Student: The target is a bacterial hybrid cluster protein-associated redox disulfide domain-containing protein.

Target sequence: MITGNMSLLDIVAKYPKTEEVFHEYDAILGKCLLCTNLFDSIEDIVKEYKLNSDELLQNLNKNIS

Starting minibinder: MSARERLEKLRKASAELERFAAQGPTKEQLLSILRQLRDIADDEKVKAMIQTVIETLERGEYESNAQVVRLIEKIKSYLFNKIRKALQ

Computed backbone of the complex, before any changes:
Amino acid sequence: MITGNMSLLDIVAKYPKTEEVFHEYDAILGKCLLCTNLFDSIEDIVKEYKLNSDELLQNLNKNIS
Amino acid sequence: MSARERLEKLRKASAELERFAAQGPTKEQLLSILRQLRDIADDEKVKAMIQTVIETLERGEYESNAQVVRLIEKIKSYLFNKIRKALQ
Repeated sequence: MITGNMSLLDIVAKYPKTEEVFHEYDAILGKCLLCTNLFDSIEDIVKEYKLNSDELLQNLNKNIS
Repeated sequence: MSARERLEKLRKASAELERFAAQGPTKEQLLSILRQLRDIADDEKVKAMIQTVIETLERGEYESNAQVVRLIEKIKSYLFNKIRKALQ
């Protein structure tokens, strides 16, 4: 289960399908999260980009099964 | 170390990994690549996080070598992006 204190690196390495979720956010934000925020936690990018934490975690967790 | 020197080292590390990939890299080959990536990084936070990956691999605490290869590929892409921007 993906939690807010996990880094983007750990998430995509453990659960490769989650990369698709980050690509969807990349299109919205106009940048590459895995290029720029790879070592940051979910909590960090939620604060930096003013994202909905619960929504992001839900989207990520539906891609780990 | 200059951005150009880092780029050259990153290309060498990437070529080394490609040579291993067809036959499934060993733990020691993966550690060798990770140590090279740590040396290439110029941010102390990034170096420390790569060091954590090294130590986790040394303890055998990843679920598979495929997970470690994916870690390495993401770190490579991150470093390439940072070095390319430094050269602009």

All structures here are generated by a model, and the effects on binding are predicted from them, not measured.

The first design changes the binder with Leu71→Tyr and Tyr78→Lys. What happens?

Tutor: Both sit on binder helix 4, where Leu71 touches target Leu9 and Ala13, and Tyr78 lies against target Leu38 and Phe39. The design ranks far worse than the start and has no reliable placement on the target. Crowding at 71 and a lost ring at 78 could both contribute.

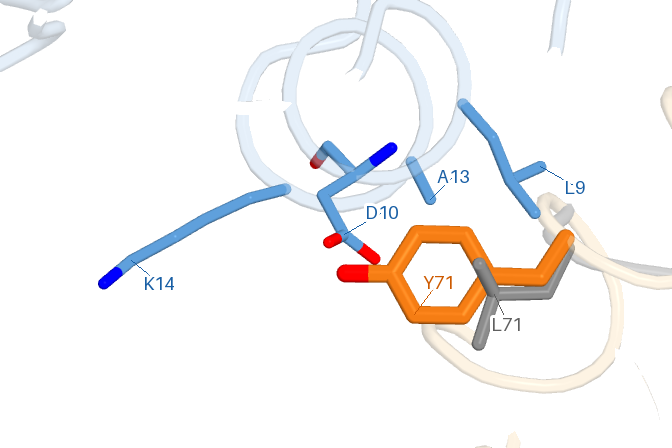
Leu71→Tyr overlaid on the starting pose, with the old side chain gray, the new one orange, and target Leu9, Asp10, Ala13 and Lys14 blue. Only one of the repeated predictions is pictured each time, with dashes for its possible hydrogen bonds; the discussion ignores those that don't recur across predictions.

Student: What about Gln23→Arg with Met49→Arg?

Tutor: Gln23, in a loop, has no lasting target contact, while Met49 on helix 3 touches target Phe39. This pair ranks better and becomes the current lead. Arg49 still rests on Phe39 and adds a hydrogen bond to its backbone. Arg23 makes no steady contact, so 49 is the likelier source of the gain, though neither is tested alone.

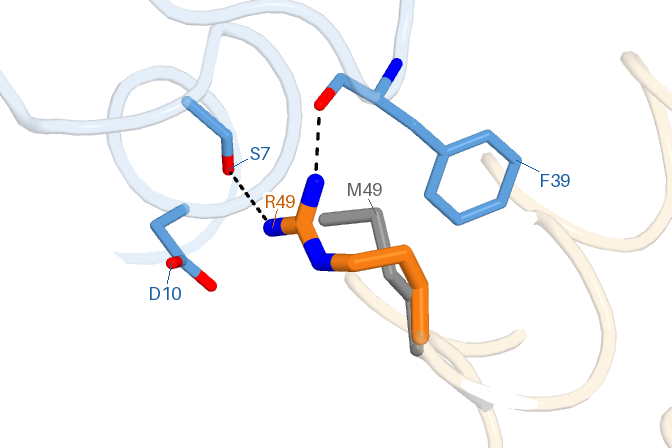
Met49→Arg beside target Ser7, Asp10 and Phe39.

Student: And Val46→Trp with Ile75→Phe?

Tutor: Val46 on helix 3 and Ile75 on helix 4 both meet target Phe39, and Ile75 also reaches target Leu9. The result ranks far worse, with no dependable binding arrangement. Two large rings probably overfill the space around Phe39.

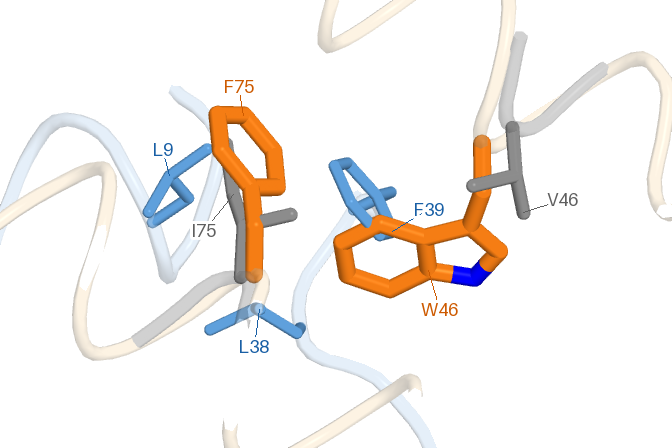
Val46→Trp and Ile75→Phe laid onto the earlier pose, near target Leu9, Leu38 and Phe39.

Student: How do Ile75→Met and Tyr78→Phe fare?

Tutor: The original pair covers target Leu9, Leu38 and Phe39. Replacing it ranks worse. Both new residues keep their predecessors' partners, and Phe78 adds target Cys35, so the contacts don't explain the drop. Isoleucine's branched shape or tyrosine's hydroxyl may matter.

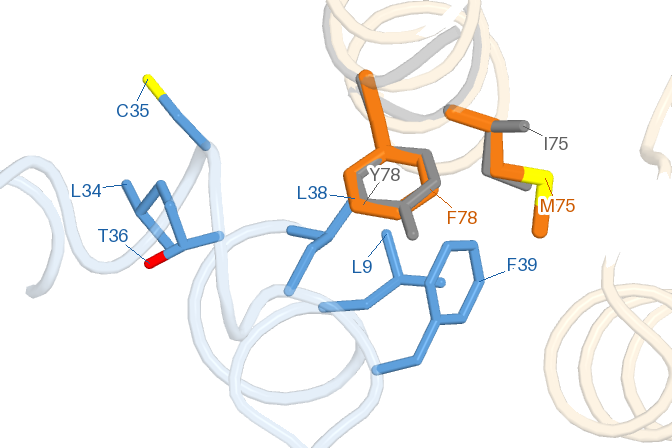
Ile75→Met and Tyr78→Phe with target Leu9, Cys35, Leu38 and Phe39.

Student: What comes of Leu17→Phe and Lys74→Leu?

Tutor: Leu17 on helix 1 has no regular target partner. Lys74 on helix 4 forms a salt bridge with target Glu19 and lies along target Leu9, Val12 and Leu38. The design ranks better, and both replacements are carried forward. Leu74 gives up the bridge and settles against target Leu34 and Leu38, suggesting that this patch suits a nonpolar side chain.

Other contacts shift too. Binder Arg49 trades its backbone hydrogen bond for a salt bridge with target Asp10, Ile50 reaches target Phe39, and Gln67 hydrogen-bonds to target Ala13, while binder Glu63 loses its bridge to target Lys14.

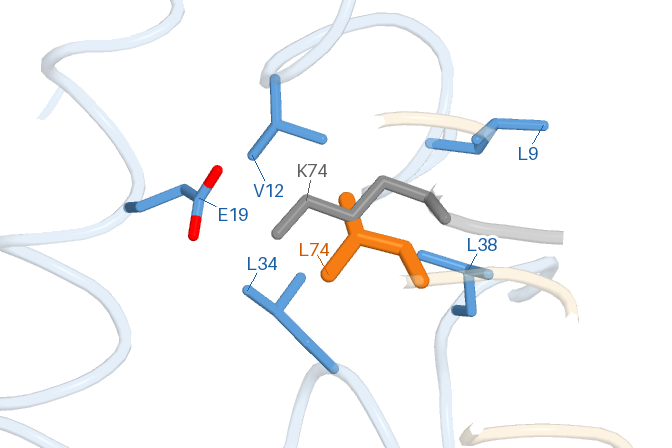
Lys74→Leu among target Leu9, Val12, Glu19, Leu34 and Leu38.

Student: What about Val46→Phe with Ile75→Phe?

Tutor: In the current lead, both residues touch target Phe39. This design ranks far worse. The rings still reach Phe39, and Phe75 adds target Leu9, but binder Ile50, Gln67 and Leu74 all lose contacts. The extra bulk may push these neighbours off the target.

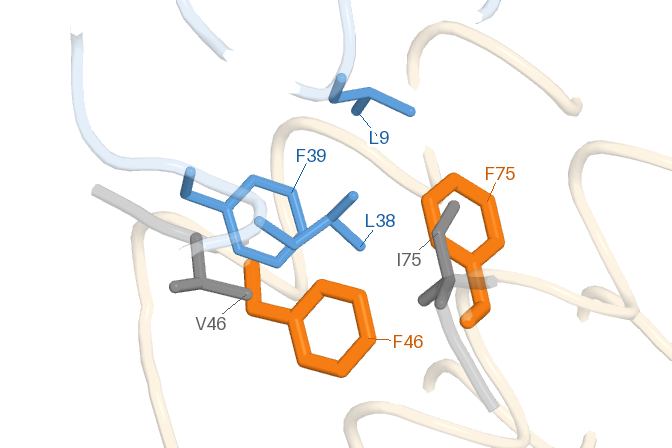
Val46→Phe and Ile75→Phe near target Leu9, Leu38 and Phe39.

Student: And Leu74→Pro with Tyr78→Leu?

Tutor: Leu74 meets target Leu34 and Leu38, and Tyr78 now spans target Thr36, Leu38 and Phe39. The pair ranks far worse, and its position on the target is uncertain. Proline lacks the backbone hydrogen-bond donor a helix uses, so it probably distorts helix 4, while leucine offers less surface than tyrosine.

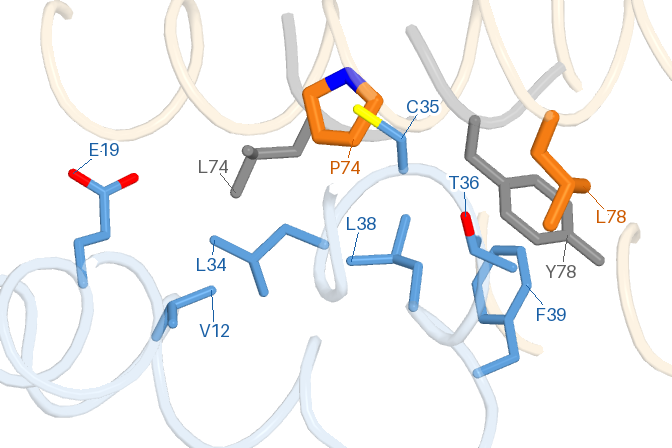
Leu74→Pro and Tyr78→Leu with target Leu34, Thr36, Leu38 and Phe39.

Student: How does Val46→Leu with Leu74→Gly do?

Tutor: Val46 rests on target Phe39, and Leu74 on target Leu34 and Leu38. It ranks far worse than the current lead, with no convincing fit. Glycine removes a hydrophobic side chain and tends to loosen helices, a plausible cause, although Leu46 may also fit poorly.

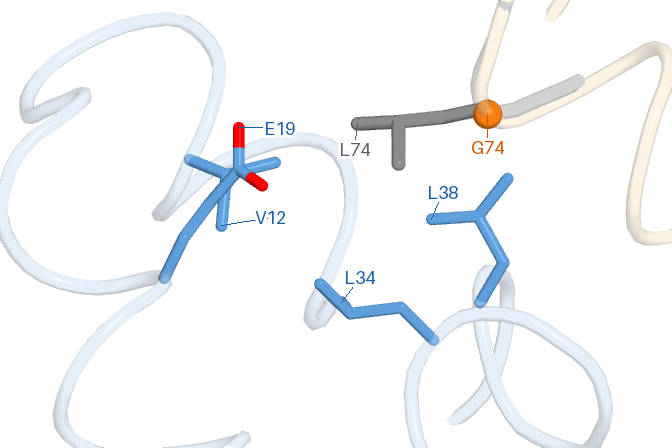
Leu74→Gly superimposed on the earlier pose, near target Val12, Glu19, Leu34 and Leu38.

Student: What do Leu74→Asp and Ser77→Glu give?

Tutor: Leu74 sits on those same target leucines, while Ser77, a turn along the helix, only grazes target Cys35. The design ranks worse. Asp74 keeps target Leu38 but brings a negative charge close to target Glu19, which likely repels it. Glu77 remains marginal, and binder Asn81 gains a hydrogen bond to the backbone of target Cys35.

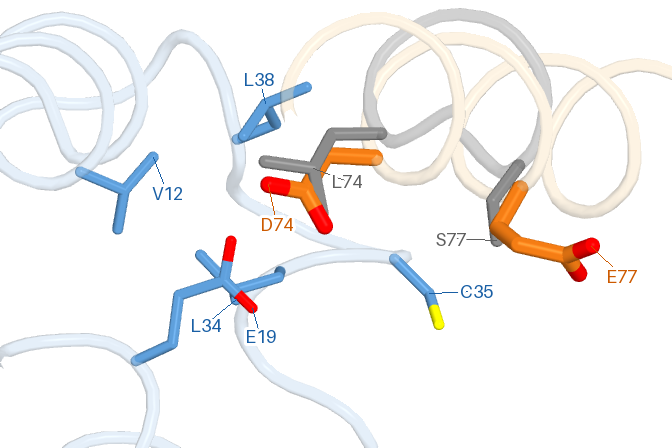
Leu74→Asp and Ser77→Glu beside target Glu19, Leu34, Cys35 and Leu38.

Student: What about Arg49→Tyr with Ile50→Leu?

Tutor: These helix 3 neighbours both touch target Phe39, and Arg49 pairs with target Asp10. The design ranks about the same, so the current lead stays. Tyr49 lies against target Leu9 and Phe39, while Leu50 has no steady contact. New packing on Leu9 may offset the lost salt bridge.

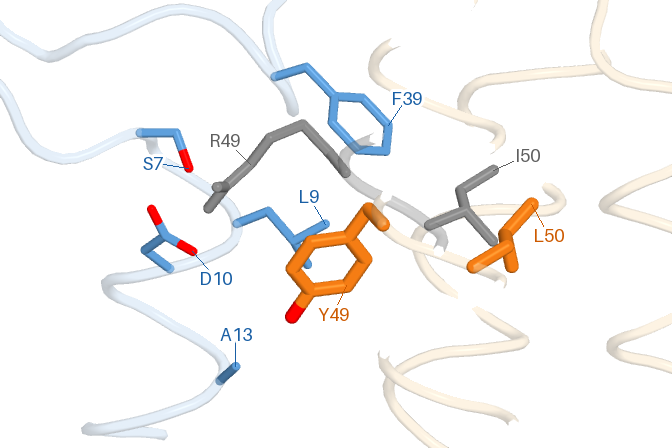
Arg49→Tyr and Ile50→Leu with target Leu9, Asp10 and Phe39.

Student: And Arg49→Trp with Arg70→Met?

Tutor: Both arginines form salt bridges in the current lead, Arg49 with target Asp10 and Arg70, on helix 4, with target Glu19. This one ranks far worse. Trp49 touches target Ser7, Asp10 and Phe39, and Met70 touches target Pro16, but that packing apparently cannot make up for losing both charge pairs.

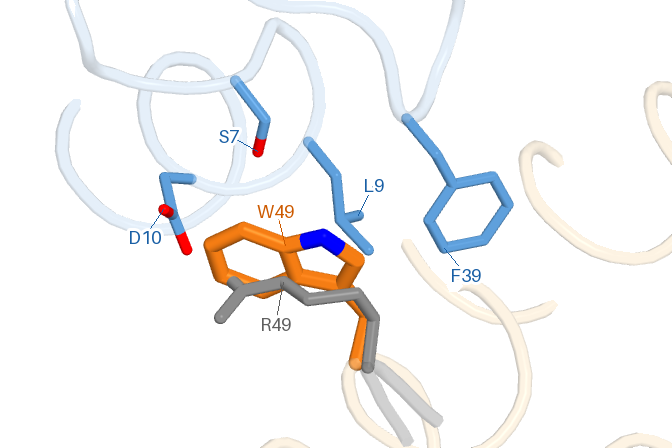
Arg49→Trp near target Ser7, Leu9, Asp10 and Phe39.

Student: How about Arg49→Phe with Ile75→Met?

Tutor: Both originals contact target Phe39, with Arg49 also bridging to target Asp10. The combination ranks far worse. Each new residue touches target Leu9 and Phe39, while binder Ile50 comes off Phe39. Since the Tyr49 design tolerates similar losses, Met75 or the absent hydroxyl at 49 may be responsible.

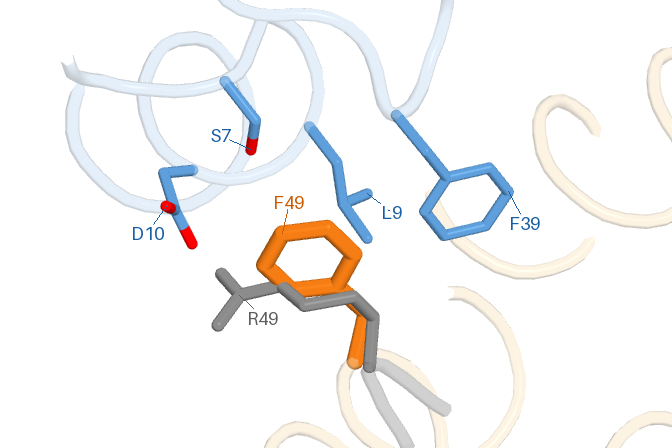
Arg49→Phe alongside target Ser7, Leu9, Asp10 and Phe39.

Student: What happens with Leu74→Phe and Tyr78→Arg?

Tutor: Together the old residues cover target Leu34, Thr36, Leu38 and Phe39. The design ranks far worse. Yet Phe74 adds target Val12, and Arg78 keeps tyrosine's partners while hydrogen-bonding to the backbone of target Thr36. Placing a charge on this hydrophobic surface may cost more than the added contacts return.

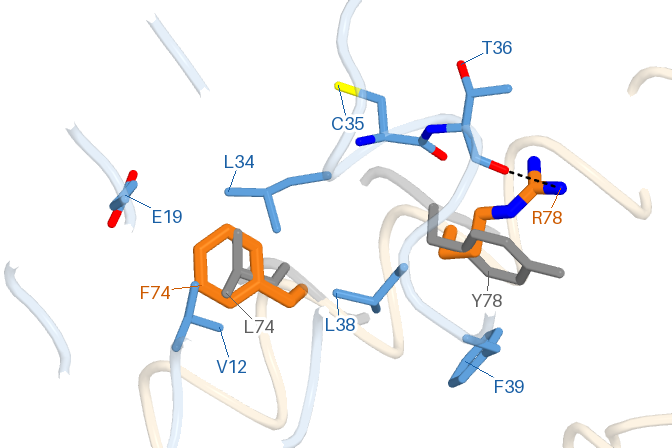
Leu74→Phe and Tyr78→Arg with target Val12, Leu34, Thr36, Leu38 and Phe39.

Student: And Ile50→Tyr with Asn81→Tyr?

Tutor: Ile50 touches target Phe39, and Asn81 on helix 4 just brushes target Cys35 and Thr36. With two tyrosines, the binder ranks far worse. Tyr50 keeps Phe39 and Tyr81 meets Thr36, but binder Ile75 loses Phe39, perhaps displaced by the larger residue at 50.

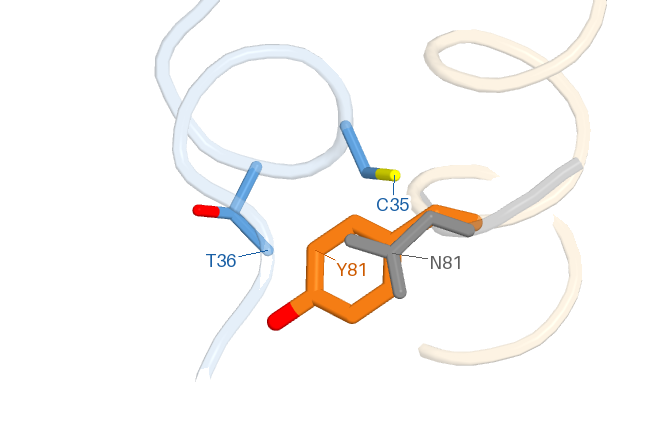
Asn81→Tyr beside target Cys35 and Thr36.

Student: What about Leu71→Ile and Tyr78→Val?

Tutor: Leu71 touches target Ala13, and Tyr78 covers target Thr36, Leu38 and Phe39. This ranks far worse. Ile71 keeps Ala13 and Val78 exchanges Thr36 for target Cys35, but contacts rearrange elsewhere, including the loss of Arg49's bridge to target Asp10. Both new side chains branch close to the backbone, which may suit the helix and its packing less well.

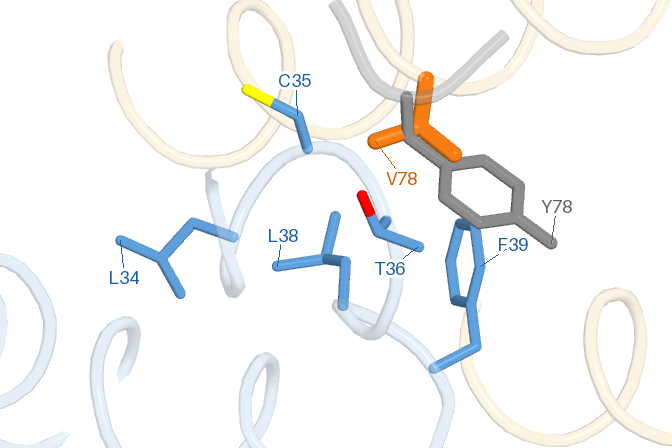
Tyr78→Val near target Cys35, Thr36, Leu38 and Phe39.

Student: How do Ile75→Phe and Tyr78→Asp turn out?

Tutor: Ile75 and Tyr78 share target Phe39 as a partner. The design ranks far worse, and no trustworthy complex emerges. A short, charged aspartate is probably a poor cover for that ring, and every design carrying Phe75 has fared badly.

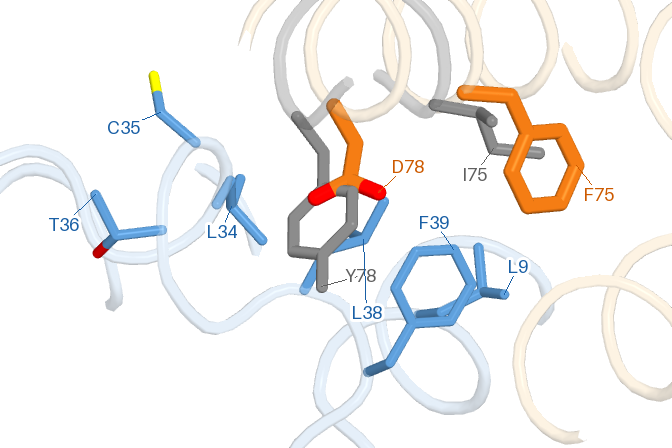
Ile75→Phe and Tyr78→Asp with target Leu9, Thr36, Leu38 and Phe39.

Student: And Asp43→Asn with Gln67→Val?

Tutor: Asp43 lies in a loop without a steady target contact, and Gln67 on helix 4 hydrogen-bonds to the backbone of target Ala13. The pair ranks better and becomes the current lead. Val67 nestles against Ala13, whose methyl group plausibly favors a small nonpolar partner. Binder Leu71 gains target Leu9, Leu74 gains target Val12, and Lys82 hydrogen-bonds to the backbone of target Thr36. Asn43 has no lasting contact, though removing the charge could help indirectly.

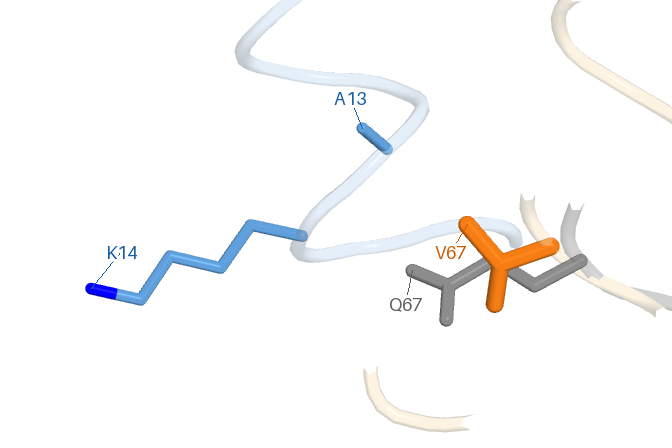
Gln67→Val beside target Ala13 and Lys14.

Student: What do Leu71→Ile and Leu74→Arg do?

Tutor: Leu71 now meets target Leu9 and Ala13, and Leu74 meets target Val12, Leu34 and Leu38. The result ranks far worse. Ile71 keeps its partners, and Arg74 forms a salt bridge with target Glu19 but loses Val12. As with the original lysine, a charge pair here may be worth less than leucine's fit, though Ile71 could share the blame.

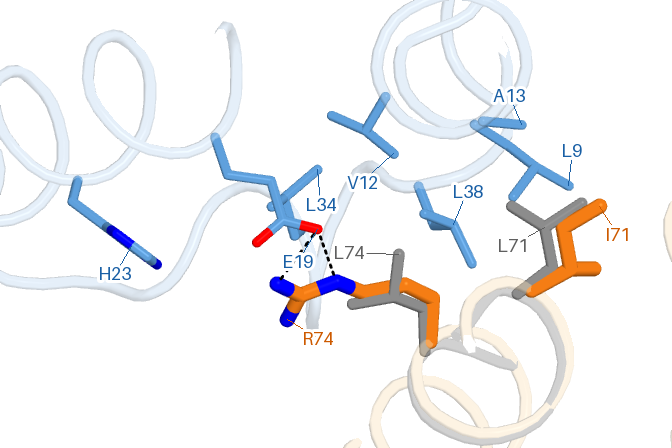
Leu71→Ile and Leu74→Arg among target Leu9, Val12, Ala13, Glu19, Leu34 and Leu38.

Student: How about Arg59→Lys with Val67→His?

Tutor: Arg59 on helix 3 has no consistent target contact, and Val67 rests on target Ala13. This design ranks worse. Lys59 likewise finds no partner. His67 hydrogen-bonds to the backbone of Ala13 and reaches target Pro16, but binder Leu71 and Leu74 lose target Leu9 and Val12, respectively. The larger ring may keep helix 4 from seating closely.

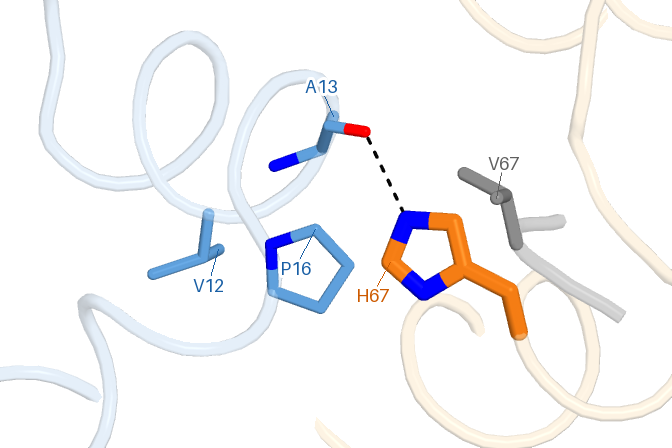
Val67→His near target Val12, Ala13 and Pro16.

Student: Which design is best overall?

Tutor: The one carrying Leu17→Phe, Gln23→Arg, Asp43→Asn, Met49→Arg, Gln67→Val and Lys74→Leu. It ranks far better than the start, and its interface is predicted with confidence.

Final sequence: MSARERLEKLRKASAEFERFAARGPTKEQLLSILRQLRDIADNEKVKARIQTVIETLERGEYESNAVVVRLIELIKSYLFNKIRKALQ

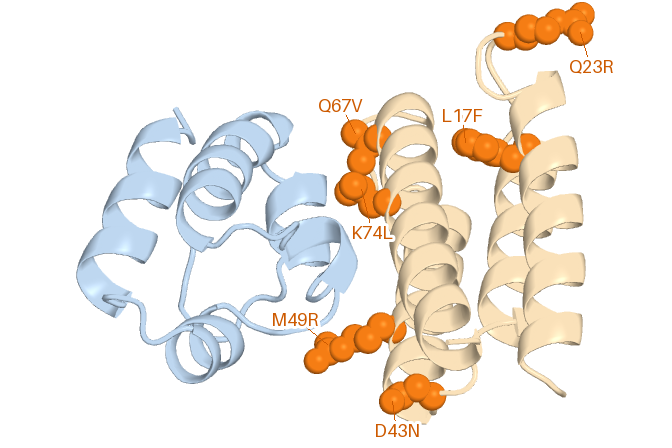
The whole final complex, with the target pale blue, the binder pale orange and side chains that differ from the start as orange spheres.

Student: So what does this target want from a binder?

Tutor: The predictions favor a closely fitted hydrophobic face on helices 3 and 4. Binder Val46, Ile50 and Ile75 gather around target Phe39, and Tyr78 covers target Thr36, Leu38 and Phe39. Every design replacing that tyrosine ranks lower, though always alongside another replacement. Modest aliphatic side chains suit the rest: Val67 against target Ala13, Leu71 against target Leu9 and Ala13, and Leu74 against target Val12, Leu34 and Leu38.

Long, positive side chains complete the modelled interface. Binder Lys45 pairs with target Asp40, Arg70 pairs with target Glu19, and Lys82 reaches the backbone of target Thr36. Arginine at 49 rests on target Phe39, with tyrosine tolerated in one pairing.

Because the replacements come in pairs, single positions are hard to judge, but the predictions disfavor aromatic bulk at 46 and 75, charge at 74 and 78, proline or glycine at 74, and exchanging Leu71 for isoleucine or tyrosine. They tend to favor preserving the hydrophobic fit over adding a hydrogen bond or salt bridge that disturbs it.